# Side-chain requirements of a minibinder against a TetR-like C-terminal domain

The starting design was a 64-residue minibinder with two helices. It laid its first helix across a largely helical surface of the target, a TetR-like C-terminal domain-containing protein from *Lysinibacillus xylanilyticus*. All structures and binding changes described here were computed by a predictive model, and none was measured.

Target sequence: MPVIIQILQVFYEEADFLRLILGPNGDPYFYEKMRQFFVRYFNAYLGNRTDKSKWRFPFELTLAYNSNAILGVITYWLQHDTQQSPEEIATMLIETILKGPFEASGLRSIFEKDSE

Starting binder sequence: PPYSDSPAGLREYFLSIVNEYPRNRLLFVRAALERARRAGDSTASIERLLVEAERLDAEERARQ

Predicted starting complex, target first:
Amino acid sequence: MPVIIQILQVFYEEADFLRLILGPNGDPYFYEKMRQFFVRYFNAYLGNRTDKSKWRFPFELTLAYNSNAILGVITYWLQHDTQQSPEEIATMLIETILKGPFEASGLRSIFEKDSE
Amino acid sequence: PPYSDSPAGLREYFLSIVNEYPRNRLLFVRAALERARRAGDSTASIERLLVEAERLDAEERARQ
């Protein structure tokens, strides 16, 4: 997903400034602009690969979930001095979106026991 | 919307959101500093950004 890496590289290069924009003294509408961007990003990716009428859940719910999850990870990353590289964050995001956080983290067995 | 759903179009869209702030960076950082002072929030990181914004503004003016 080279576009996602390019996006994360911008956050990495401008971390201090974008942390300010996202913070309490920044632009209160920046989060919503970025959320709308990620909704469009996922809609472009998914819309070419699936029939929206066949989703098990409302399609827009999936877009809302993914867009907020990405922003939550980026916000955490900025607040913790961007300790991971853009590529490391991209890998974690892709795997988490595809598998869910517990499968991606290697903790799936915790929930397999309960689901049985 | 003026941006395509291609990878290049999505990148351009993203950059348009972020680049809105470079044109107003000095004014934006000054306003953020004032808000932080009024709220009693920490200003150290904002003050560092102000120094950088002033430097970049001075460099731009020197090119003109």
């Amino acid at each position: 997903m080279p576009v996602i890496i390019q996006i994360l590289q911008v956050f990495y290069e401008e971390a201090d400034f974008l942390r300010l924009i996202l913070g309490p003294n920044g632009d209160p509408y920046f989060y919503e602009k970025m959320r709308q961007f990620f909704v469009r990003y996922f809609n472009a990716y998914l819309g070419n690969r699936t029939d929206k009428s066949k989703w098990r859940f409302p399609f827009e719910l999936t877009l809302a979930y993914n867009s907020n999850a990405i922003l939550g990870v980026i916000t955490y990353w900025l607040q913790h001095d961007t300790q991971q590289s853009p590529e490391e964050i991209a890998t974690m995001l892709i795997e988490t979106i595809l598998k869910g956080p517990f499968e991606a983290s290697g903790l799936r067995s915790i929930f397999e026991k309960d689901s049985e | 919307p003026p941006y395509s759903d291609s990878p290049a179009g999505l990148r351009e869209y993203f950059l348009s959101i972020v680049n809105e702030y470079p044109r107003n960076r000095l004014l934006f950082v000054r306003a953020a500093l004032e808000r932080a002072r009024r709220a009693g929030d920490s200003t150290a990181s904002i003050e560092r950004l102000l120094v950088e914004a002033e430097r970049l503004d001075a460099e731009e003016r020197a090119r003109q």

Near one end of the first helix, binder L10 and Y13 rested on target F37, while F14 reached into a nonpolar patch beside it. Further along, binder Y21, F28 and V29 gathered around target F17, and R25 formed a salt bridge with target E14. The far end of the helix hydrogen-bonded to the target loop at N25 and G26, and the second helix covered target L20. Each mutant was built on, and compared with, the best design so far, termed the template.

## The face of the first helix

Against the target, F14N was a predicted regression from the template. The phenylalanine had packed against target I7, V10, F11, M34 and F37, whereas asparagine reached only F11. The binder shifted, and its Y3 and Y13 lost their contacts with target R40. A short, polar amide was probably a poor filling for so broad a hydrophobic patch.

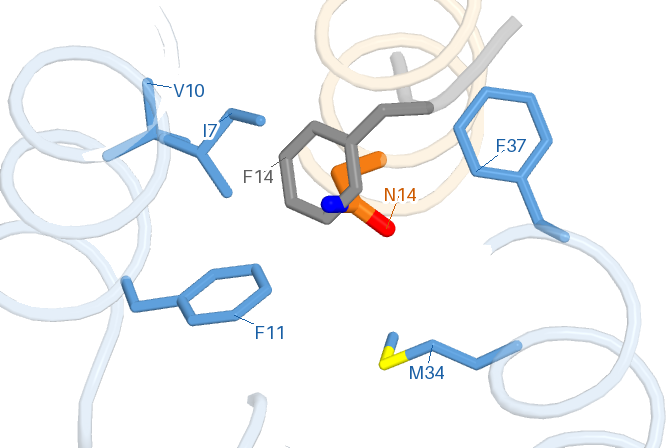
F14N beside target I7, V10, F11, M34 and F37, with the old side chain gray, the new one orange and target residues blue. Only one of the repeated predictions is pictured each time, with dashes for its possible hydrogen bonds; the discussion ignores those that don't recur across predictions.

The model's output for F14T was impaired binding. Threonine touched target V10 and F11 but fell short of I7, M34 and F37. The binder again moved, losing the salt bridge from its D5 to target R40. Together, these mutants suggested that a large nonpolar side chain here helped to seat the helix.

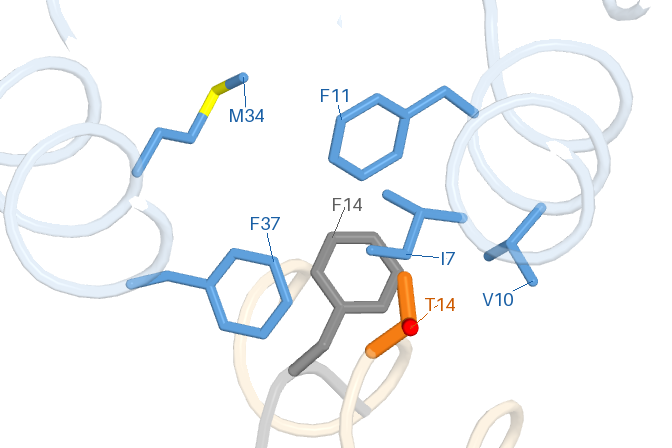
F14T with target I7, V10, F11, M34 and F37.

As I read the prediction, V29W was a loss for binding. Valine had lain against target F17, but tryptophan found no lasting contact and the binder adopted a different pose. The indole may have been too bulky for the original arrangement.

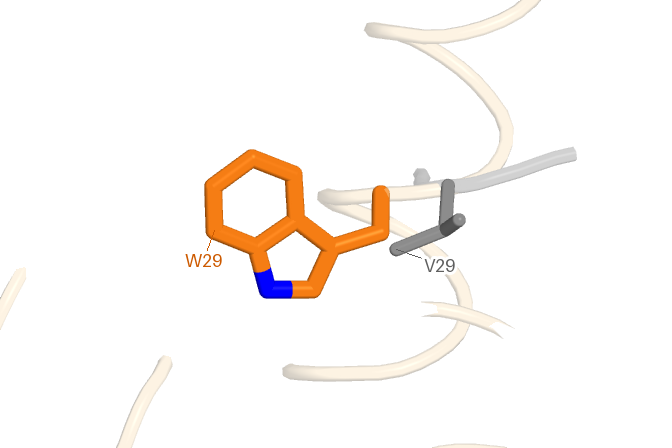
V29W, with the old binder laid onto the new pose and no target residue near enough to draw.

Y13E/E20L was a predicted improvement on the template and replaced it. Glutamate 13 kept the tyrosine's packing against target F37 and R40 and added a salt bridge to the arginine. Leucine 20 gave up a salt bridge with target K33 and lay against target E14 instead, while binder Y21 lost its hydrogen bond to target D27. The new charge pair was a plausible benefit, but neither substitution was tested alone.

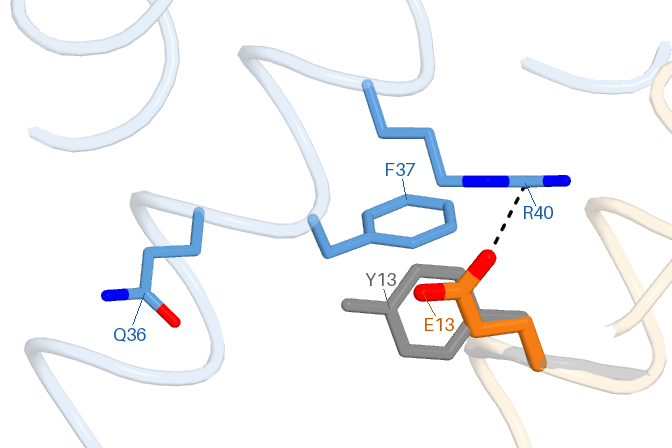
Y13E with target Q36, F37 and R40.

## Position 28 and the ends of the first helix

For F28R, the model returned severely impaired binding. In the template, the phenylalanine lay on target F17 and I21. The mutant could not be placed reliably, so its contacts were unknown, although a charged guanidinium group would be expected to suit those nonpolar neighbours poorly.

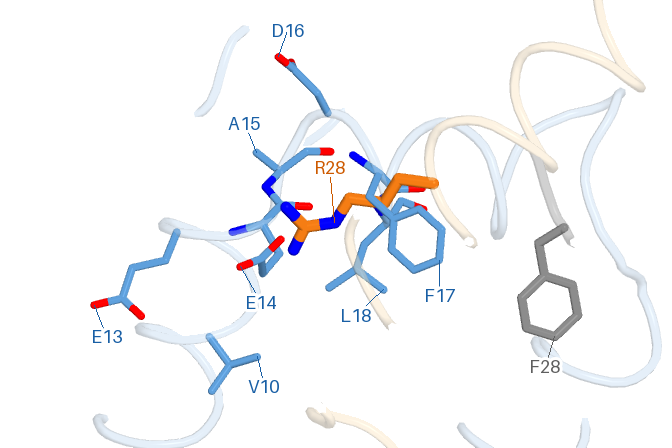
F28R laid onto the earlier design's pose, with target residues including E14, D16, F17 and L18.

I took F28H to be a large predicted loss for binding. Again, no trustworthy arrangement of the complex emerged. Histidine is aromatic but smaller and more polar than phenylalanine, so a ring alone appeared insufficient beside target F17 and I21.

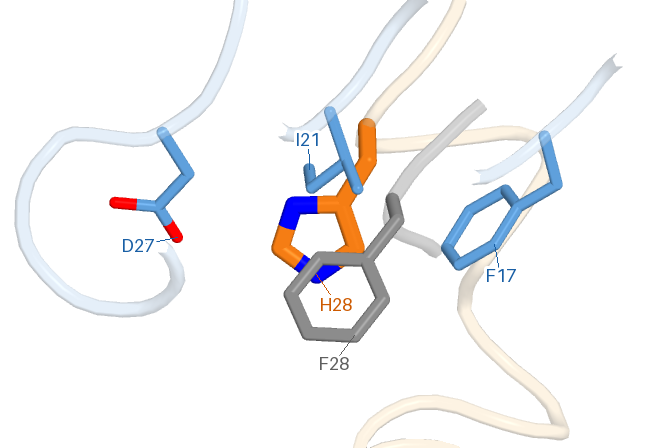
F28H with target F17, I21 and D27.

L10W/A36H was, by computation, a steep regression from the template. Leucine 10 had contacted target Y41 and A44, whereas tryptophan lay against target V3, Q6, I7 and F37. Histidine 36 still touched target N25 but lacked the backbone hydrogen bond that alanine had made to it. The binder shifted, and its D5 and P7 lost contacts. Added bulk at either end could have displaced the helix.

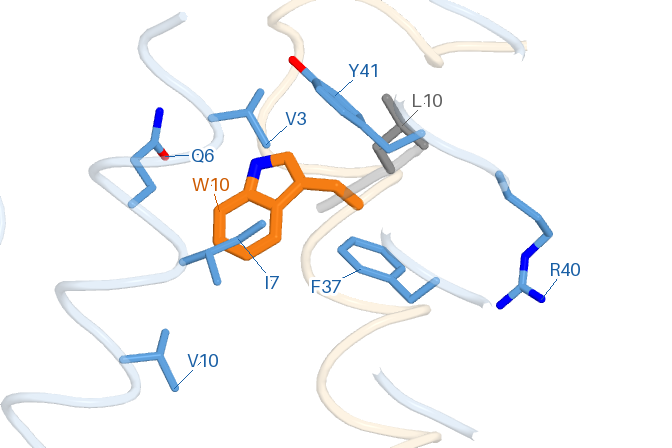
L10W with target V3, Q6, I7, V10, F37, R40 and Y41.

## In and around the central contact surface

The model reported greatly improved binding for L27Y, which was carried into the template. Neither leucine nor tyrosine at this position contacted the target consistently. Elsewhere, binder Y21 recovered its packing on target F17 and I21 and its hydrogen bond to D27, while the salt bridge from binder D5 to target R40 and the contact of binder L20 with target E14 disappeared. The effect was presumably indirect, perhaps through the seating of the helix, and the contacts did not establish its cause.

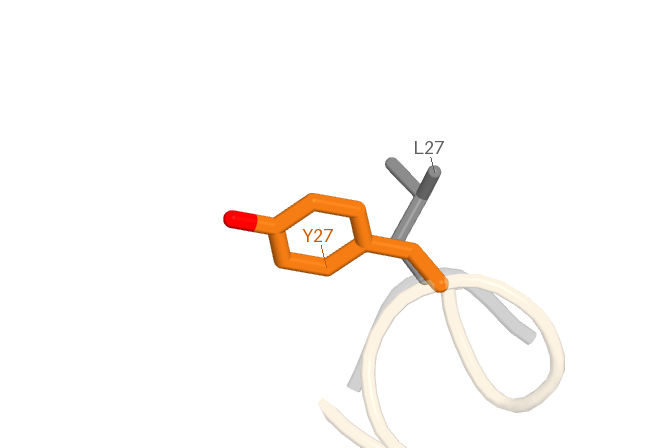
L27Y, with no target residue close enough to be shown.

On my reading of the model, L15A was a heavy loss for binding. Leucine had only grazed target V10, and alanine made no persistent contact. Binder V18 also parted from target F30. These small changes did not account for the size of the effect; the leucine may have supported the binder's own fold.

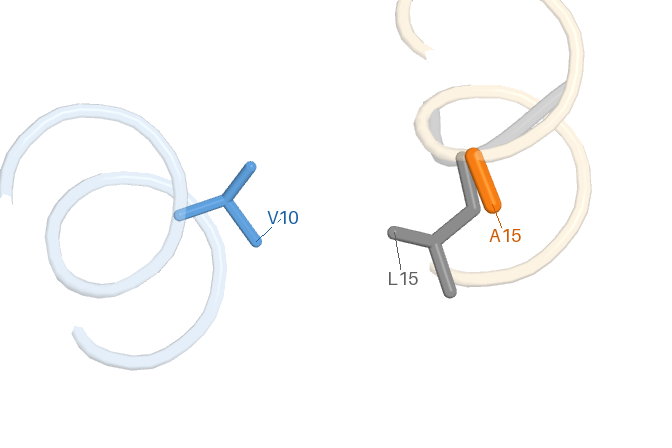
L15A with target V10.

F28Y registered as a predicted regression from the template. Tyrosine contacted target F17, I21 and D27, as phenylalanine had, but binder V18 lost target L18 and F30, and binder Y21 lost target F17. The hydroxyl apparently disturbed nearby packing, consistent with the cost of the other polar groups tried here.

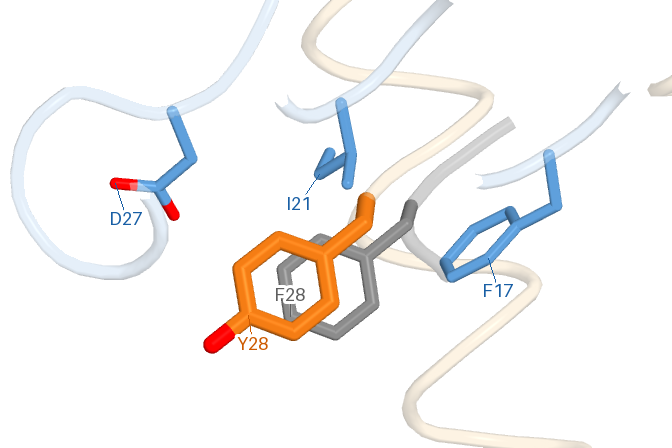
F28Y with target F17, I21 and D27.

The computed result for P22L was improved binding, and the substitution joined the template. Proline had touched target F17; leucine kept that contact and extended to target E14. Binder I17 gained target M34, although binder V18 lost target V10 and L18. Leucine's longer reach may have helped, as may its backbone amide hydrogen, which proline lacks.

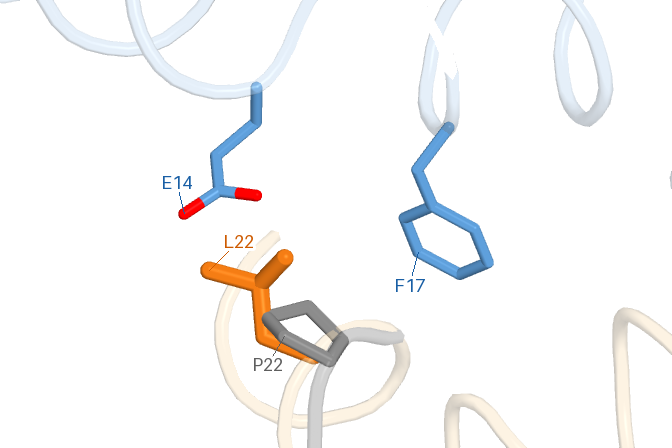
P22L with target E14 and F17.

I read E13Y/L22R as making essentially no difference to predicted binding, and the template stood. The restored tyrosine packed on target F37 and R40 without a salt bridge. Arginine 22 formed one with target E14 but lost target F17, as did binder F28. The substitutions might have offset each other, or each might have mattered little.

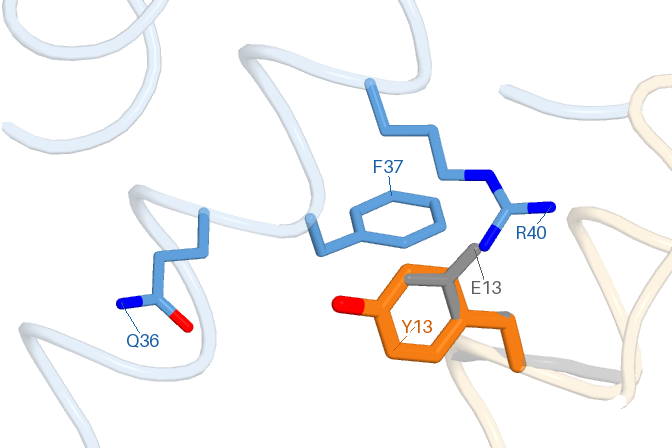
E13Y with target Q36, F37 and R40.

Y3F/F28M brought no appreciable predicted change from the template and was not retained. Phenylalanine 3 preserved the hydrogen bond to target R40, which came from the backbone and needed no hydroxyl. Methionine 28 stayed on target F17 and I21 but no longer reached D27. Its tolerance in this pair suggested that nonpolar character mattered more than aromaticity at position 28.

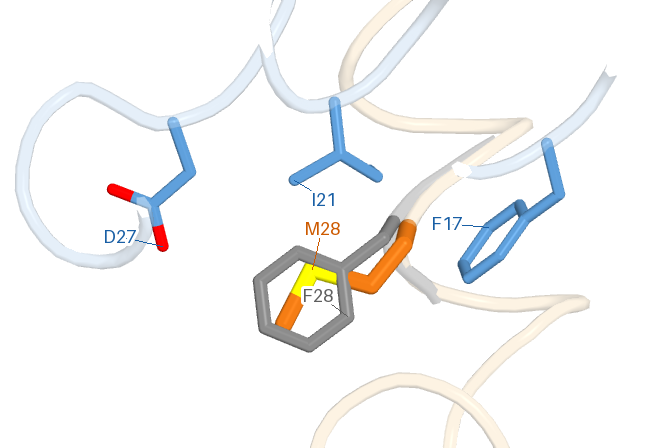
F28M with target F17, I21 and D27.

## The N-terminal loop and the second helix

Model output for Y3M indicated practically unaltered binding. Methionine had no stable contact with the target, and the backbone hydrogen bond to target R40 was lost. That bond therefore seemed to contribute little.

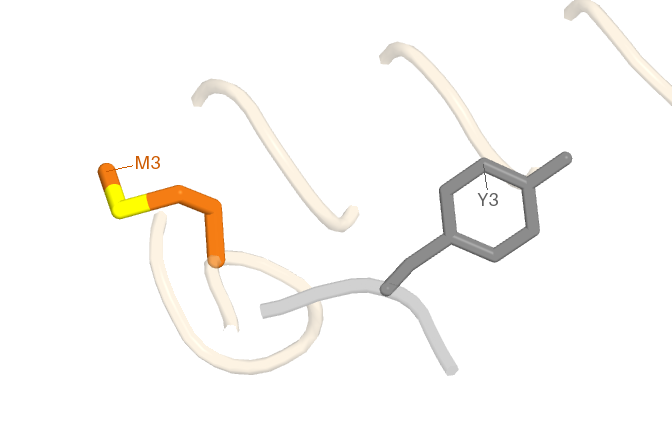
Y3M, with the old binder laid onto the new pose and no target residue within drawing range.

L56E was, as I interpret the prediction, neutral for binding, and the template kept its leucine. Neither side chain engaged the target from this part of the second helix, which probably explained why a charge was tolerated.

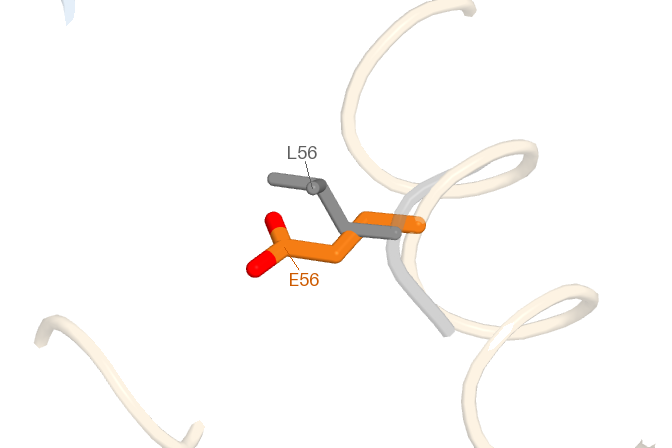
L56E, with no target residue near enough to appear.

With L49F, the binder showed a predicted regression from the template. Leucine had packed against target D16, F17 and L20, and phenylalanine kept D16 and F17 but lost L20. Hydrogen bonds from binder R11 to target Q6 and from the binder A36 backbone to target N25 also vanished. The rigid ring seemed to fit less well than the branched leucine, despite being similarly hydrophobic.

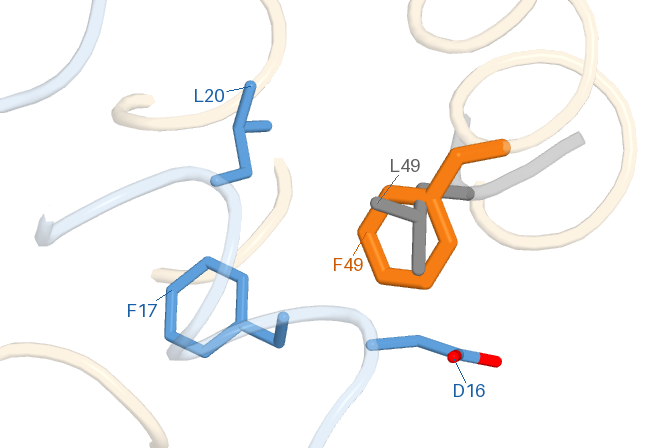
L49F with target D16, F17 and L20.

## Contacts with target R40 and the N25 loop

The model gave strongly impaired binding for E13H/A32E. Histidine 13 stayed on target F37 but exchanged the salt bridge to R40 for a hydrogen bond. Glutamate 32 kept alanine's contact with target L20 and lost N25. Binder A36 also left target N25, and binder V29 left target F17. Because the bridge had been given up without net cost in E13Y/L22R, I suspected the larger, charged residue at position 32, although the pair could not be separated.

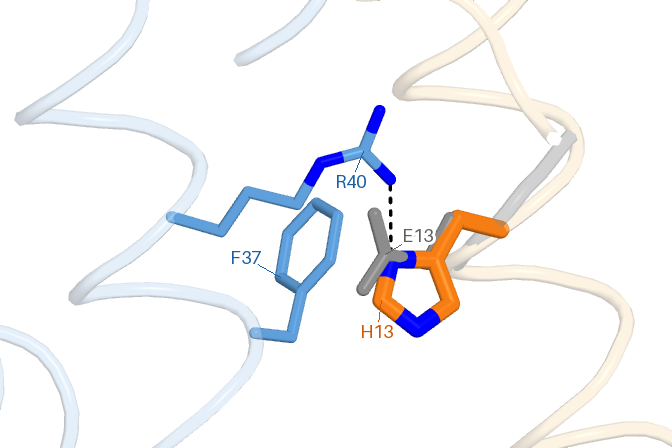
E13H with target F37 and R40.

## The resulting interface

The best design carried Y13E/E20L/P22L/L27Y. Its interface was modelled with confidence, and its predicted binding was far better than that of the starting design.

Final binder sequence: PPYSDSPAGLREEFLSIVNLYLRNRLYFVRAALERARRAGDSTASIERLLVEAERLDAEERARQ

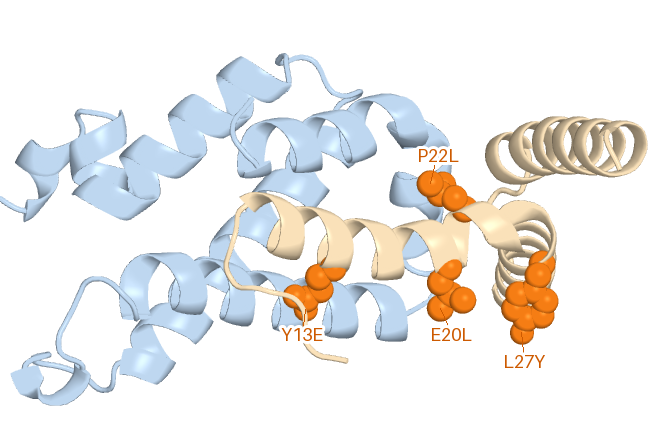
The whole final complex, with the target pale blue, the binder pale orange and side chains that differ from the start as orange spheres.

The predictions favored a binder that covered two hydrophobic regions of the target. The patch formed by target I7, V10, F11, M34 and F37 called for a large nonpolar side chain at binder position 14, flanked by L10 and I17. The region around target F17, L20 and I21 favored phenylalanine, or possibly methionine, at binder position 28, valine at 29, and leucine at 22 and 49, alongside binder Y21. Binder L15 and Y27 were also preferred, despite little or no direct contact.

Around this core, the favored design paired binder E13 with target R40 and binder R25 with target E14, although the former bridge did not appear indispensable. It also kept alanines at binder positions 32 and 36 beside target N25, while positions 3 and 56 accepted the changes tried. The predictions argued against small polar residues at 14, polar or charged groups at 28, truncation at 15, and large aromatics at 29 and 49. On the weaker evidence of paired substitutions, they also discouraged extra bulk at 10 and 36, histidine at 13 and glutamate at 32.